The target is a phasin family protein from Halomonas.

Target sequence: MQDKMIDAFNEQAREFFTPMRKLNTLMLDNMERVTQYQLDAMKRYSQMGTSRLRDATDVSDAEQFRDFGTRQVEMMTELSNLMLEDARAMSEMSLRFKSELEALYGESGEAMAESADEAPKEETGPAKATSQASRKRS

Starting minibinder sequence: EEIEKWREKKRKKNEKQLKKVQEEYDKAIEFLKDFIKEYPDFSDYAEIMKELYKGFFHFMKLFFFLFQL

The predicted pose of the binder on its target:
């Protein structure tokens, strides 16, 4: 008798904790991915910035001023290209995270519904469940 | 003369790319705001990620303005 109650509790706990663990792992993986990318990009921007500042402090004649201006155009072009690439990469990482989250929610929704047995089955898609979720307490 | 045309073309392209950069970051920030609403138990995580994205975007803008000098 107690063994059956313990088994039912353990099964229900697994059904609850598994999606939470997967969500937490997904969030940590995404944070690591983003921070690693940002650190690498920030290193590149820092090196470009200090190189530019160094060039500015070294200008002492018209020849160096002309070279500085030409290099400015080249570095501005490189900077804008890198910024766009990095912005797209950051956006892609957020879309990837969203997609992974949606996939996890689909799996967790089925597991949770099965664990809840007679629980309301109108999950994803029904407008009623969402509206009662305090979206509009008025 | 040709150098000046080349510079003008590059400058215009760079401004357009900065606009696209802003759009990409706006999309990512909107996702993080929606994530906070949908997963309030993990709002601390989402706030951290939002600050990381904003900080990185401001860091990029700093260098863009620096290069305009």
């Amino acid at each position: 008798m107690q063994d059956k109650m313990i088994d039912a509790f353990n099964e229900q706990a697994r059904e609850f904790f598994t999606p939470m663990r997967k969500l937490n792992t997904l969030m940590l993986d995404n944070m690591e991915r983003v921070t690693q990318y940002q650190l690498d990009a920030m290193k590149r921007y820092s090196q470009m910035g200090t190189s530019r500042l160094r060039d500015a402090t070294d200008v002492s004649d018209a020849e160096q001023f002309r070279d500085f201006g030409t290099r400015q155009v080249e570095m501005m072009t490189e900077l804008s290209n890198l910024m766009l690439e990095d912005a797209r990469a950051m956006s892609e990482m957020s879309l990837r995270f969203k997609s992974e989250l949606e996939a996890l929610y689909g799996e967790s929704g089925e597991a949770m519904a099965e664990s809840a047995d007679e629980a309301p089955k109108e999950e994803t898609g029904p407008a009623k469940a969402t509206s009662q979720a305090s979206r509009k307490r008025s | 003369e040709e150098i000046e045309k080349w510079r003008e073309k590059k400058r215009k392209k760079n401004e357009k790319q900065l606009k696209k950069v802003q759009e990409e970051y706006d999309k990512a920030i909107e996702f993080l705001k929606d994530f906070i609403k949908e997963y309030p138990d993990f709002s601390d995580y989402a706030e951290i990620m939002k600050e990381l994205y904003k900080g990185f975007f401001h860091f990029m803008k700093l260098f863009f303005f620096l290069f305009q000098l």

All structures and binding effects described here are computed estimates, and none has been tested experimentally.

## Trp6Leu + Asn14Tyr + Phe56Asp

This variant is predicted to bind worse than the starting design, our first template. In the template, Trp6 touches target Val73, Asn14 hydrogen-bonds to target Ser80, and Phe56 lies against target Gln38, Ala41, Met42, Tyr45, Asp86 and Met90. The variant cannot be placed reliably, so its contacts are unknown. Putting a charge on that largely nonpolar patch may be costly, but any of the edits could contribute.

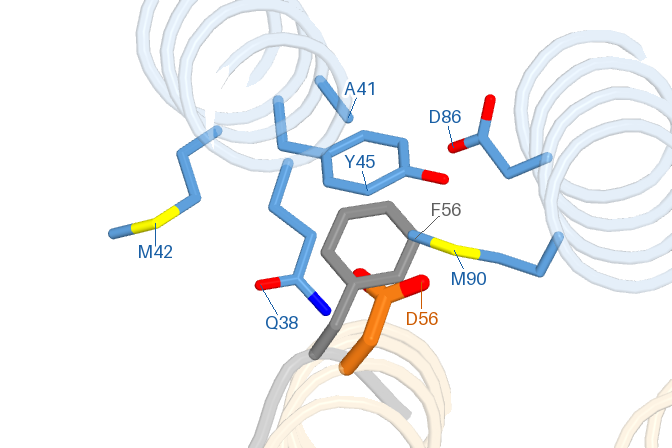
Phe56Asp near target Gln38, Met42, Tyr45 and Met90, with the old side chain in gray, the new one in orange and target residues in blue. The close-ups each come from a single predicted structure, whose polar contacts are dashed; the description keeps to bonds found in a majority of the models.

## Lys20Arg

Predicted affinity holds steady with Lys20Arg. Both side chains are long and positively charged, and both rest against target Leu84. Binder Tyr25 picks up a contact with target Met90, without evident benefit, and the template stays.

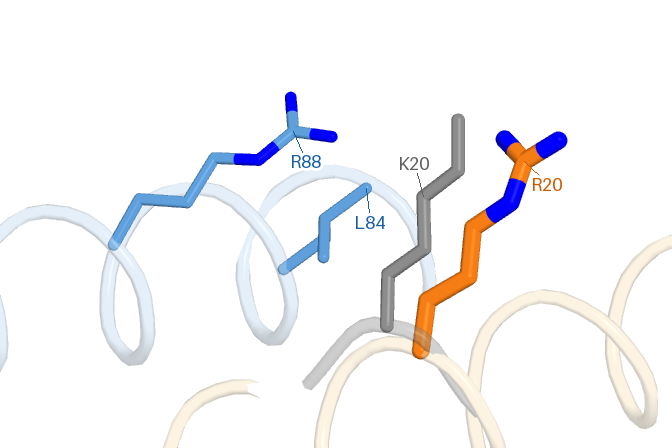
Lys20Arg beside target Leu84 and Arg88.

## Arg7His

Arg7His ranks level with the template. The arginine on the binder's first helix only grazes target Val73, while the histidine ring sits against it. That closer fit apparently adds too little to matter.

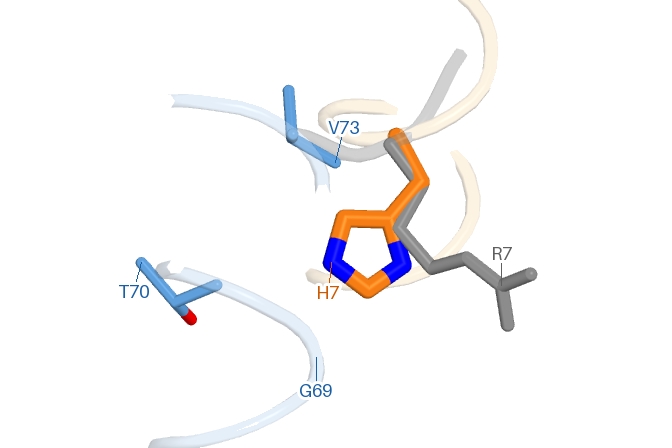
Arg7His near target Gly69, Thr70 and Val73, with the old binder overlaid on the new pose.

## Lys20Asp + Tyr39His + Phe56Leu

The calculation disfavors this combination. The short Asp20 loses hold of target Leu84, and His39, in the binder's loop, keeps target Tyr105 but gives up Leu101. Leu56 reaches only Gln38 and Met90 of the target patch that phenylalanine covered. Binder Asn14 also loses its hydrogen bond to target Ser80, so the cost could come from several places.

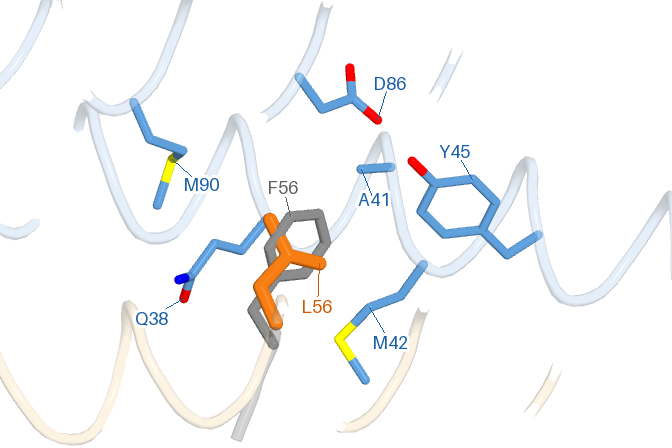
Phe56Leu among target Gln38, Ala41, Met42, Tyr45, Asp86 and Met90.

## Tyr25Phe

Tyr25Phe is predicted to strengthen binding. The tyrosine on the first helix hardly meets target Ala87, whereas phenylalanine packs against it. Removing the hydroxyl probably lets the ring settle more comfortably on this nonpolar spot. Although binder Phe56 loses contact with target Asp86, the variant becomes the template.

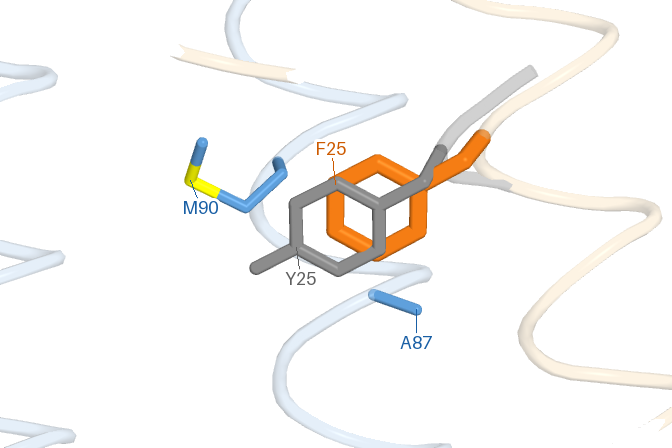
Tyr25Phe beside target Ala87 and Met90.

## Phe56Leu

On its own, Phe56Leu leaves predicted binding essentially unchanged. Leucine on the second helix keeps target Gln38 and Met90 but gives up Ala41, Met42 and Tyr45. A smaller hydrophobic group evidently suffices here, which suggests that the earlier setback with Leu56 involved the accompanying edits. The template keeps Phe56.

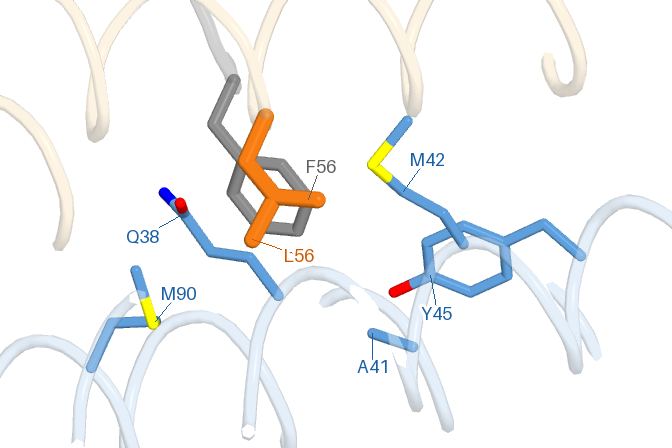
Phe56Leu facing target Gln38, Ala41, Met42, Tyr45 and Met90.

## Phe42Leu

The calculation has no clear preference between Phe42Leu and the template. This loop residue still touches target Leu23 and Leu101 but no longer Met27, and binder Glu24 gains a backbone hydrogen bond to target Ser91. The greasy patch by the loop seems not to require a ring.

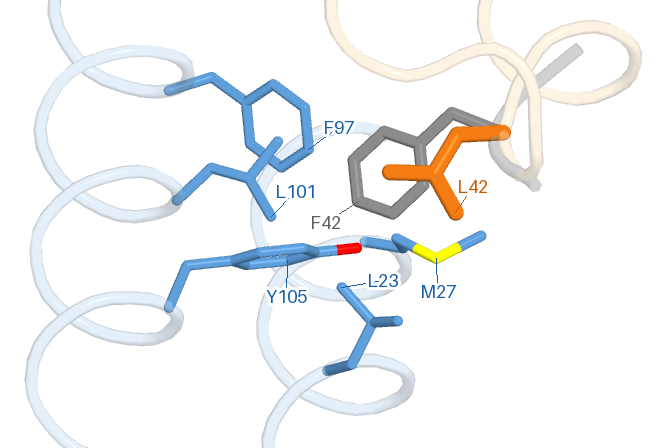
Phe42Leu near target Leu23, Met27, Phe97 and Leu101.

## Gln17Val + Tyr53Phe + Phe64Leu

Predicted affinity falls with these edits. Val17 touches target Ser80 and Leu84 but cannot replace glutamine's hydrogen bond to Asn81. Phe53 loses both the hydrogen bond to the backbone of target Met90 and the contact with Val34. Leu64 keeps target Met76 and Met83 and adds Leu79.

Binder Tyr45 also loses its bond to the backbone of target Met27. The missing hydrogen bonds are a plausible cause, though no edit is isolated.

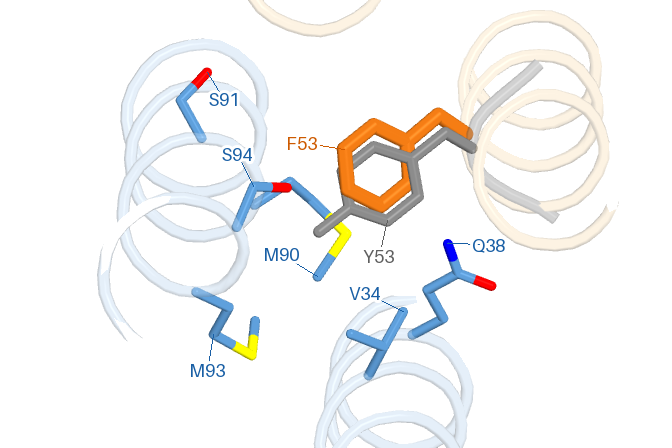
Tyr53Phe near target Val34, Gln38, Met90 and Ser94.

## Leu32Phe

Leu32Phe is favored by the calculation. Leucine on the first helix scarcely reaches target Ser94, and the larger ring makes firm contact, probably filling spare room between the helices. The edit joins Phe25 in the template.

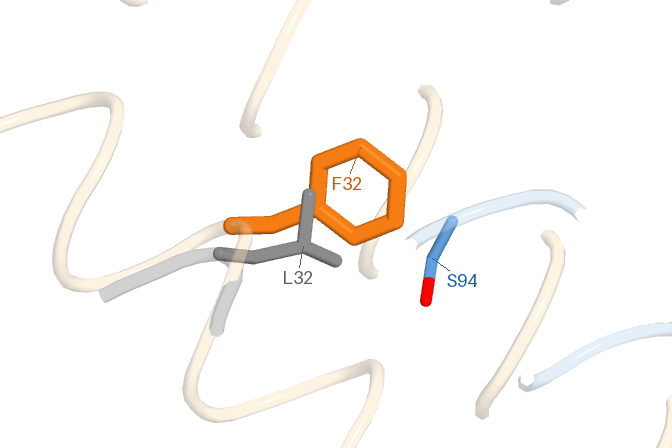
Leu32Phe beside target Ser94.

## Trp6Met + Phe42Ile + Phe63His

This variant is predicted to bind about as well as the template. Met6 drops tryptophan's contacts with target Thr70 and Val73, and His63 keeps target Tyr45 but loses Ser46. Meanwhile, Ile42 adds target Leu101 to Leu23 and Met27, and binder Phe56 gains target Tyr45. The changes may offset one another or each matter little, and none is kept.

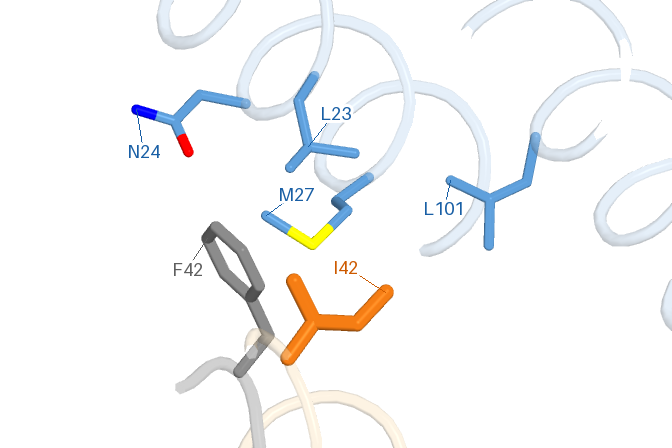
Phe42Ile near target Leu23, Asn24, Met27 and Leu101.

## Met60Leu

Met60Leu makes no appreciable difference to predicted affinity. Leucine meets the same target residues as methionine, Tyr45 and Met83, as might be expected from a swap between similarly sized hydrophobic side chains.

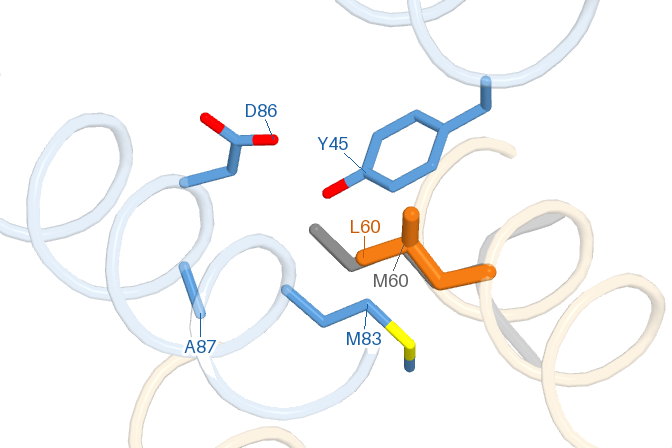
Met60Leu beside target Tyr45 and Met83.

## Lys27Ser + Phe56Asn + Gln68Thr

Together these edits are predicted to weaken binding. Ser27 loses lysine's faint touch on target Ser91, and Thr68 keeps target Met76 but lacks the backbone hydrogen bond to Gln72. Asn56 retains target Gln38 and Met90, just as the tolerated leucine does. If position 56 contributes to the decline, asparagine's polarity is therefore a likelier reason than lost reach.

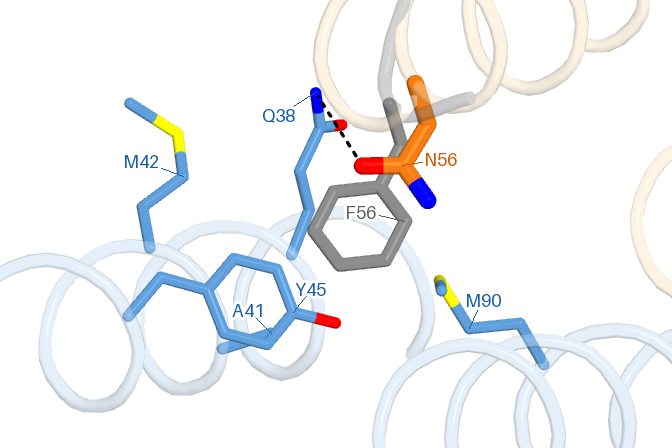
Phe56Asn facing target Gln38, Ala41, Met42, Tyr45 and Met90.

## Leu69Trp

With Leu69Trp, the ranking stays about the same. The binder's last residue only skims target Arg52 and Gln72 as leucine, and just Gln72 as tryptophan. The added bulk finds little to rest on.

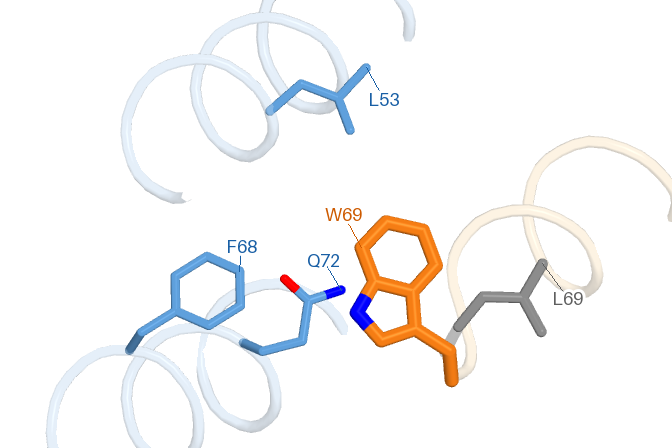
Leu69Trp near target Leu53, Phe68 and Gln72.

## Ala28Tyr

Ala28Tyr is neither favored nor disfavored. Alanine sits just shy of target Ser94, while tyrosine reaches both Ser94 and Met90, and binder Phe56 gains target Tyr45 and Asp86. However, binder Phe25 loses target Ala87 and Met90, and binder Tyr53 loses target Val34. The new ring seems to compete with its neighbors for the same space, so Ala28 stays.

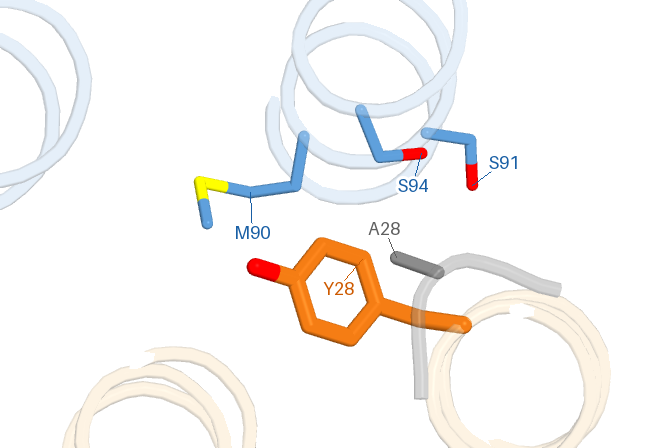
Ala28Tyr beside target Met90, Ser91 and Ser94.

## Glu24Ala + Phe31Trp + Phe63Val

This combination ranks lower than the template. Ala24 keeps target Ala87 but loses both the packing and the salt bridge with Arg88. Trp31 holds target Phe97 and Lys98 while losing Ser94, and Val63 shifts from target Tyr45 and Ser46 to Leu79 and Met83. Smaller side chains at 24 and 63 may leave gaps, but their effects cannot be separated from that of Trp31.

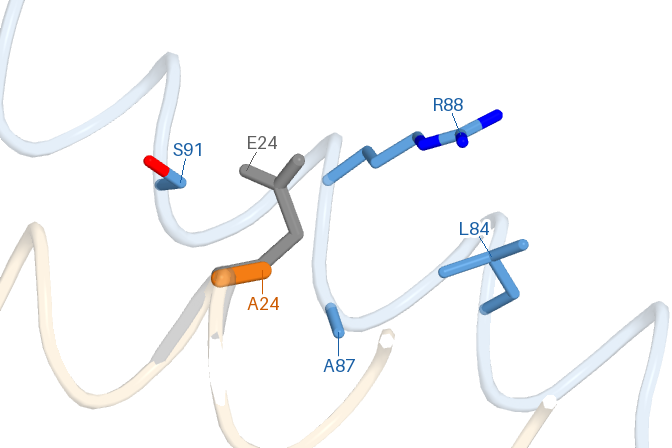
Glu24Ala near target Leu84, Ala87, Arg88 and Ser91.

## Leu52Phe + Phe56Leu + Gln68Glu

Predicted affinity falls sharply for this variant. Phe52 keeps the backbone hydrogen bond to target Gln38 and adds Thr35, while Leu56 again retreats to target Gln38 and Met90. Glu68 loses the backbone bond to target Gln72 and only brushes Met76.

Because Leu56 alone is tolerated in an earlier template, suspicion falls on the bulk at 52, the charge at 68 or the combination. The contacts do not explain so large a drop.

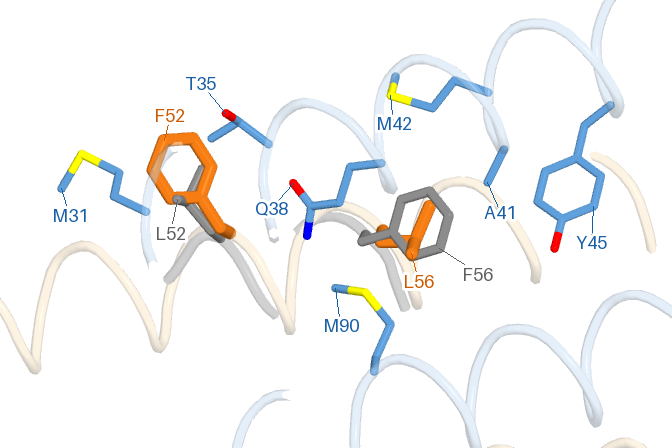
Phe56Leu and Leu52Phe near target Thr35, Gln38, Met42, Tyr45 and Met90.

## Arg7Phe + Lys10Val + Phe64His

This variant is predicted to bind better. Arg7 had little contact and Lys10 rested on target Val73, but Phe7 and Val10 both cover Val73 and Met76. His64 gives up target Met76 and only grazes Leu79 and Met83, and binder Gln68 also leaves Met76.

Binder Asn14 gains a hydrogen bond to the backbone of target Met76, binder Gln17 trades packing on target Ser80 for a hydrogen bond, and binder Phe32 reaches target Phe97. Replacing charged side chains with hydrophobic ones over a nonpolar patch plausibly helps, though no single edit can take the credit. All three enter the template.

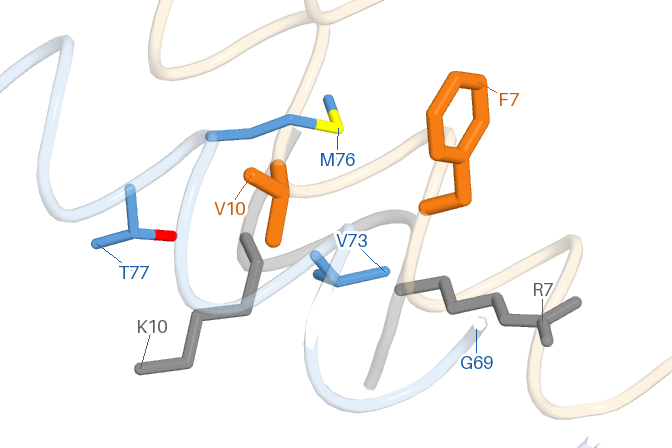
Lys10Val and Arg7Phe near target Gly69, Val73, Met76 and Thr77.

## Glu24Leu

Glu24Leu leaves predicted affinity about where it was. Glutamate forms a salt bridge with target Arg88 and hydrogen bonds with Ser91. Leucine gives these up but packs against target Ala87, Arg88 and Ser91, while binder Phe63 gains target Leu79. Nonpolar contact appears able to stand in for the polar bonds here. The template keeps Glu24.

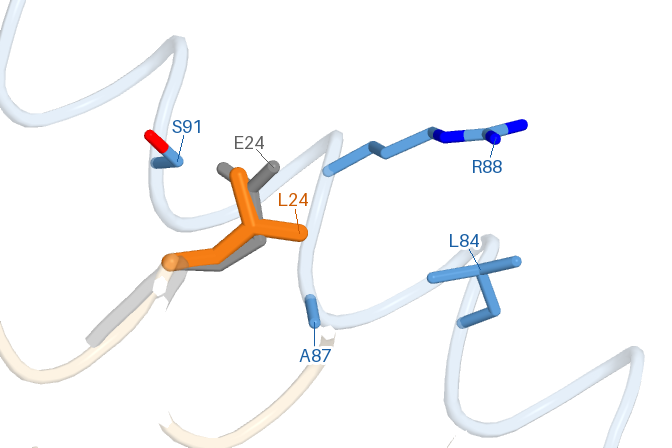
Glu24Leu beside target Leu84, Ala87, Arg88 and Ser91.

## What this target wants

The best design carries Arg7Phe + Lys10Val + Tyr25Phe + Leu32Phe + Phe64His. It has a confidently modeled interface and is predicted to bind far better than the start.

Final sequence: EEIEKWFEKVRKKNEKQLKKVQEEFDKAIEFFKDFIKEYPDFSDYAEIMKELYKGFFHFMKLFHFLFQL

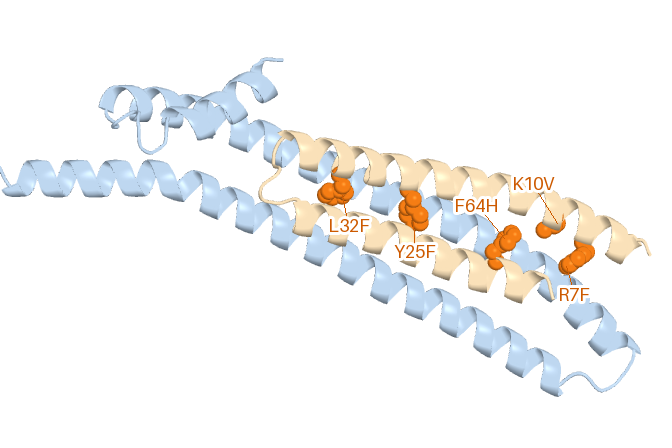
The final complex, with the target in pale blue, the binder in pale orange and side chains that differ from the start as orange spheres.

The predictions favor broad hydrophobic coverage of the target's helices. The clearest gains come from phenylalanine at binder positions 25 and 32, which end up against target Ala87, Met90 and Phe97. Nonpolar residues at 7 and 10, over target Val73 and Met76, are favored as a group with His64.

Binder Phe31, Phe35, Phe42, Met49, Phe56, Phe59, Met60, Phe63 and Phe67 supply much of the remaining packing, and leucine is tolerated at 42, 56 or 60. Binder Asn14, Gln17, Tyr45 and Tyr53 provide hydrogen bonds that appear worth keeping, while position 24 accepts either glutamate or leucine.

The calculation disfavors combinations that put a small polar or charged residue at 56, remove the hydrogen-bonding groups at 17 and 53, or replace Gln68, although none of these edits is tested alone. Extra bulk brings no predicted gain where it displaces neighbors, as at 28, or finds little target surface, as at 69.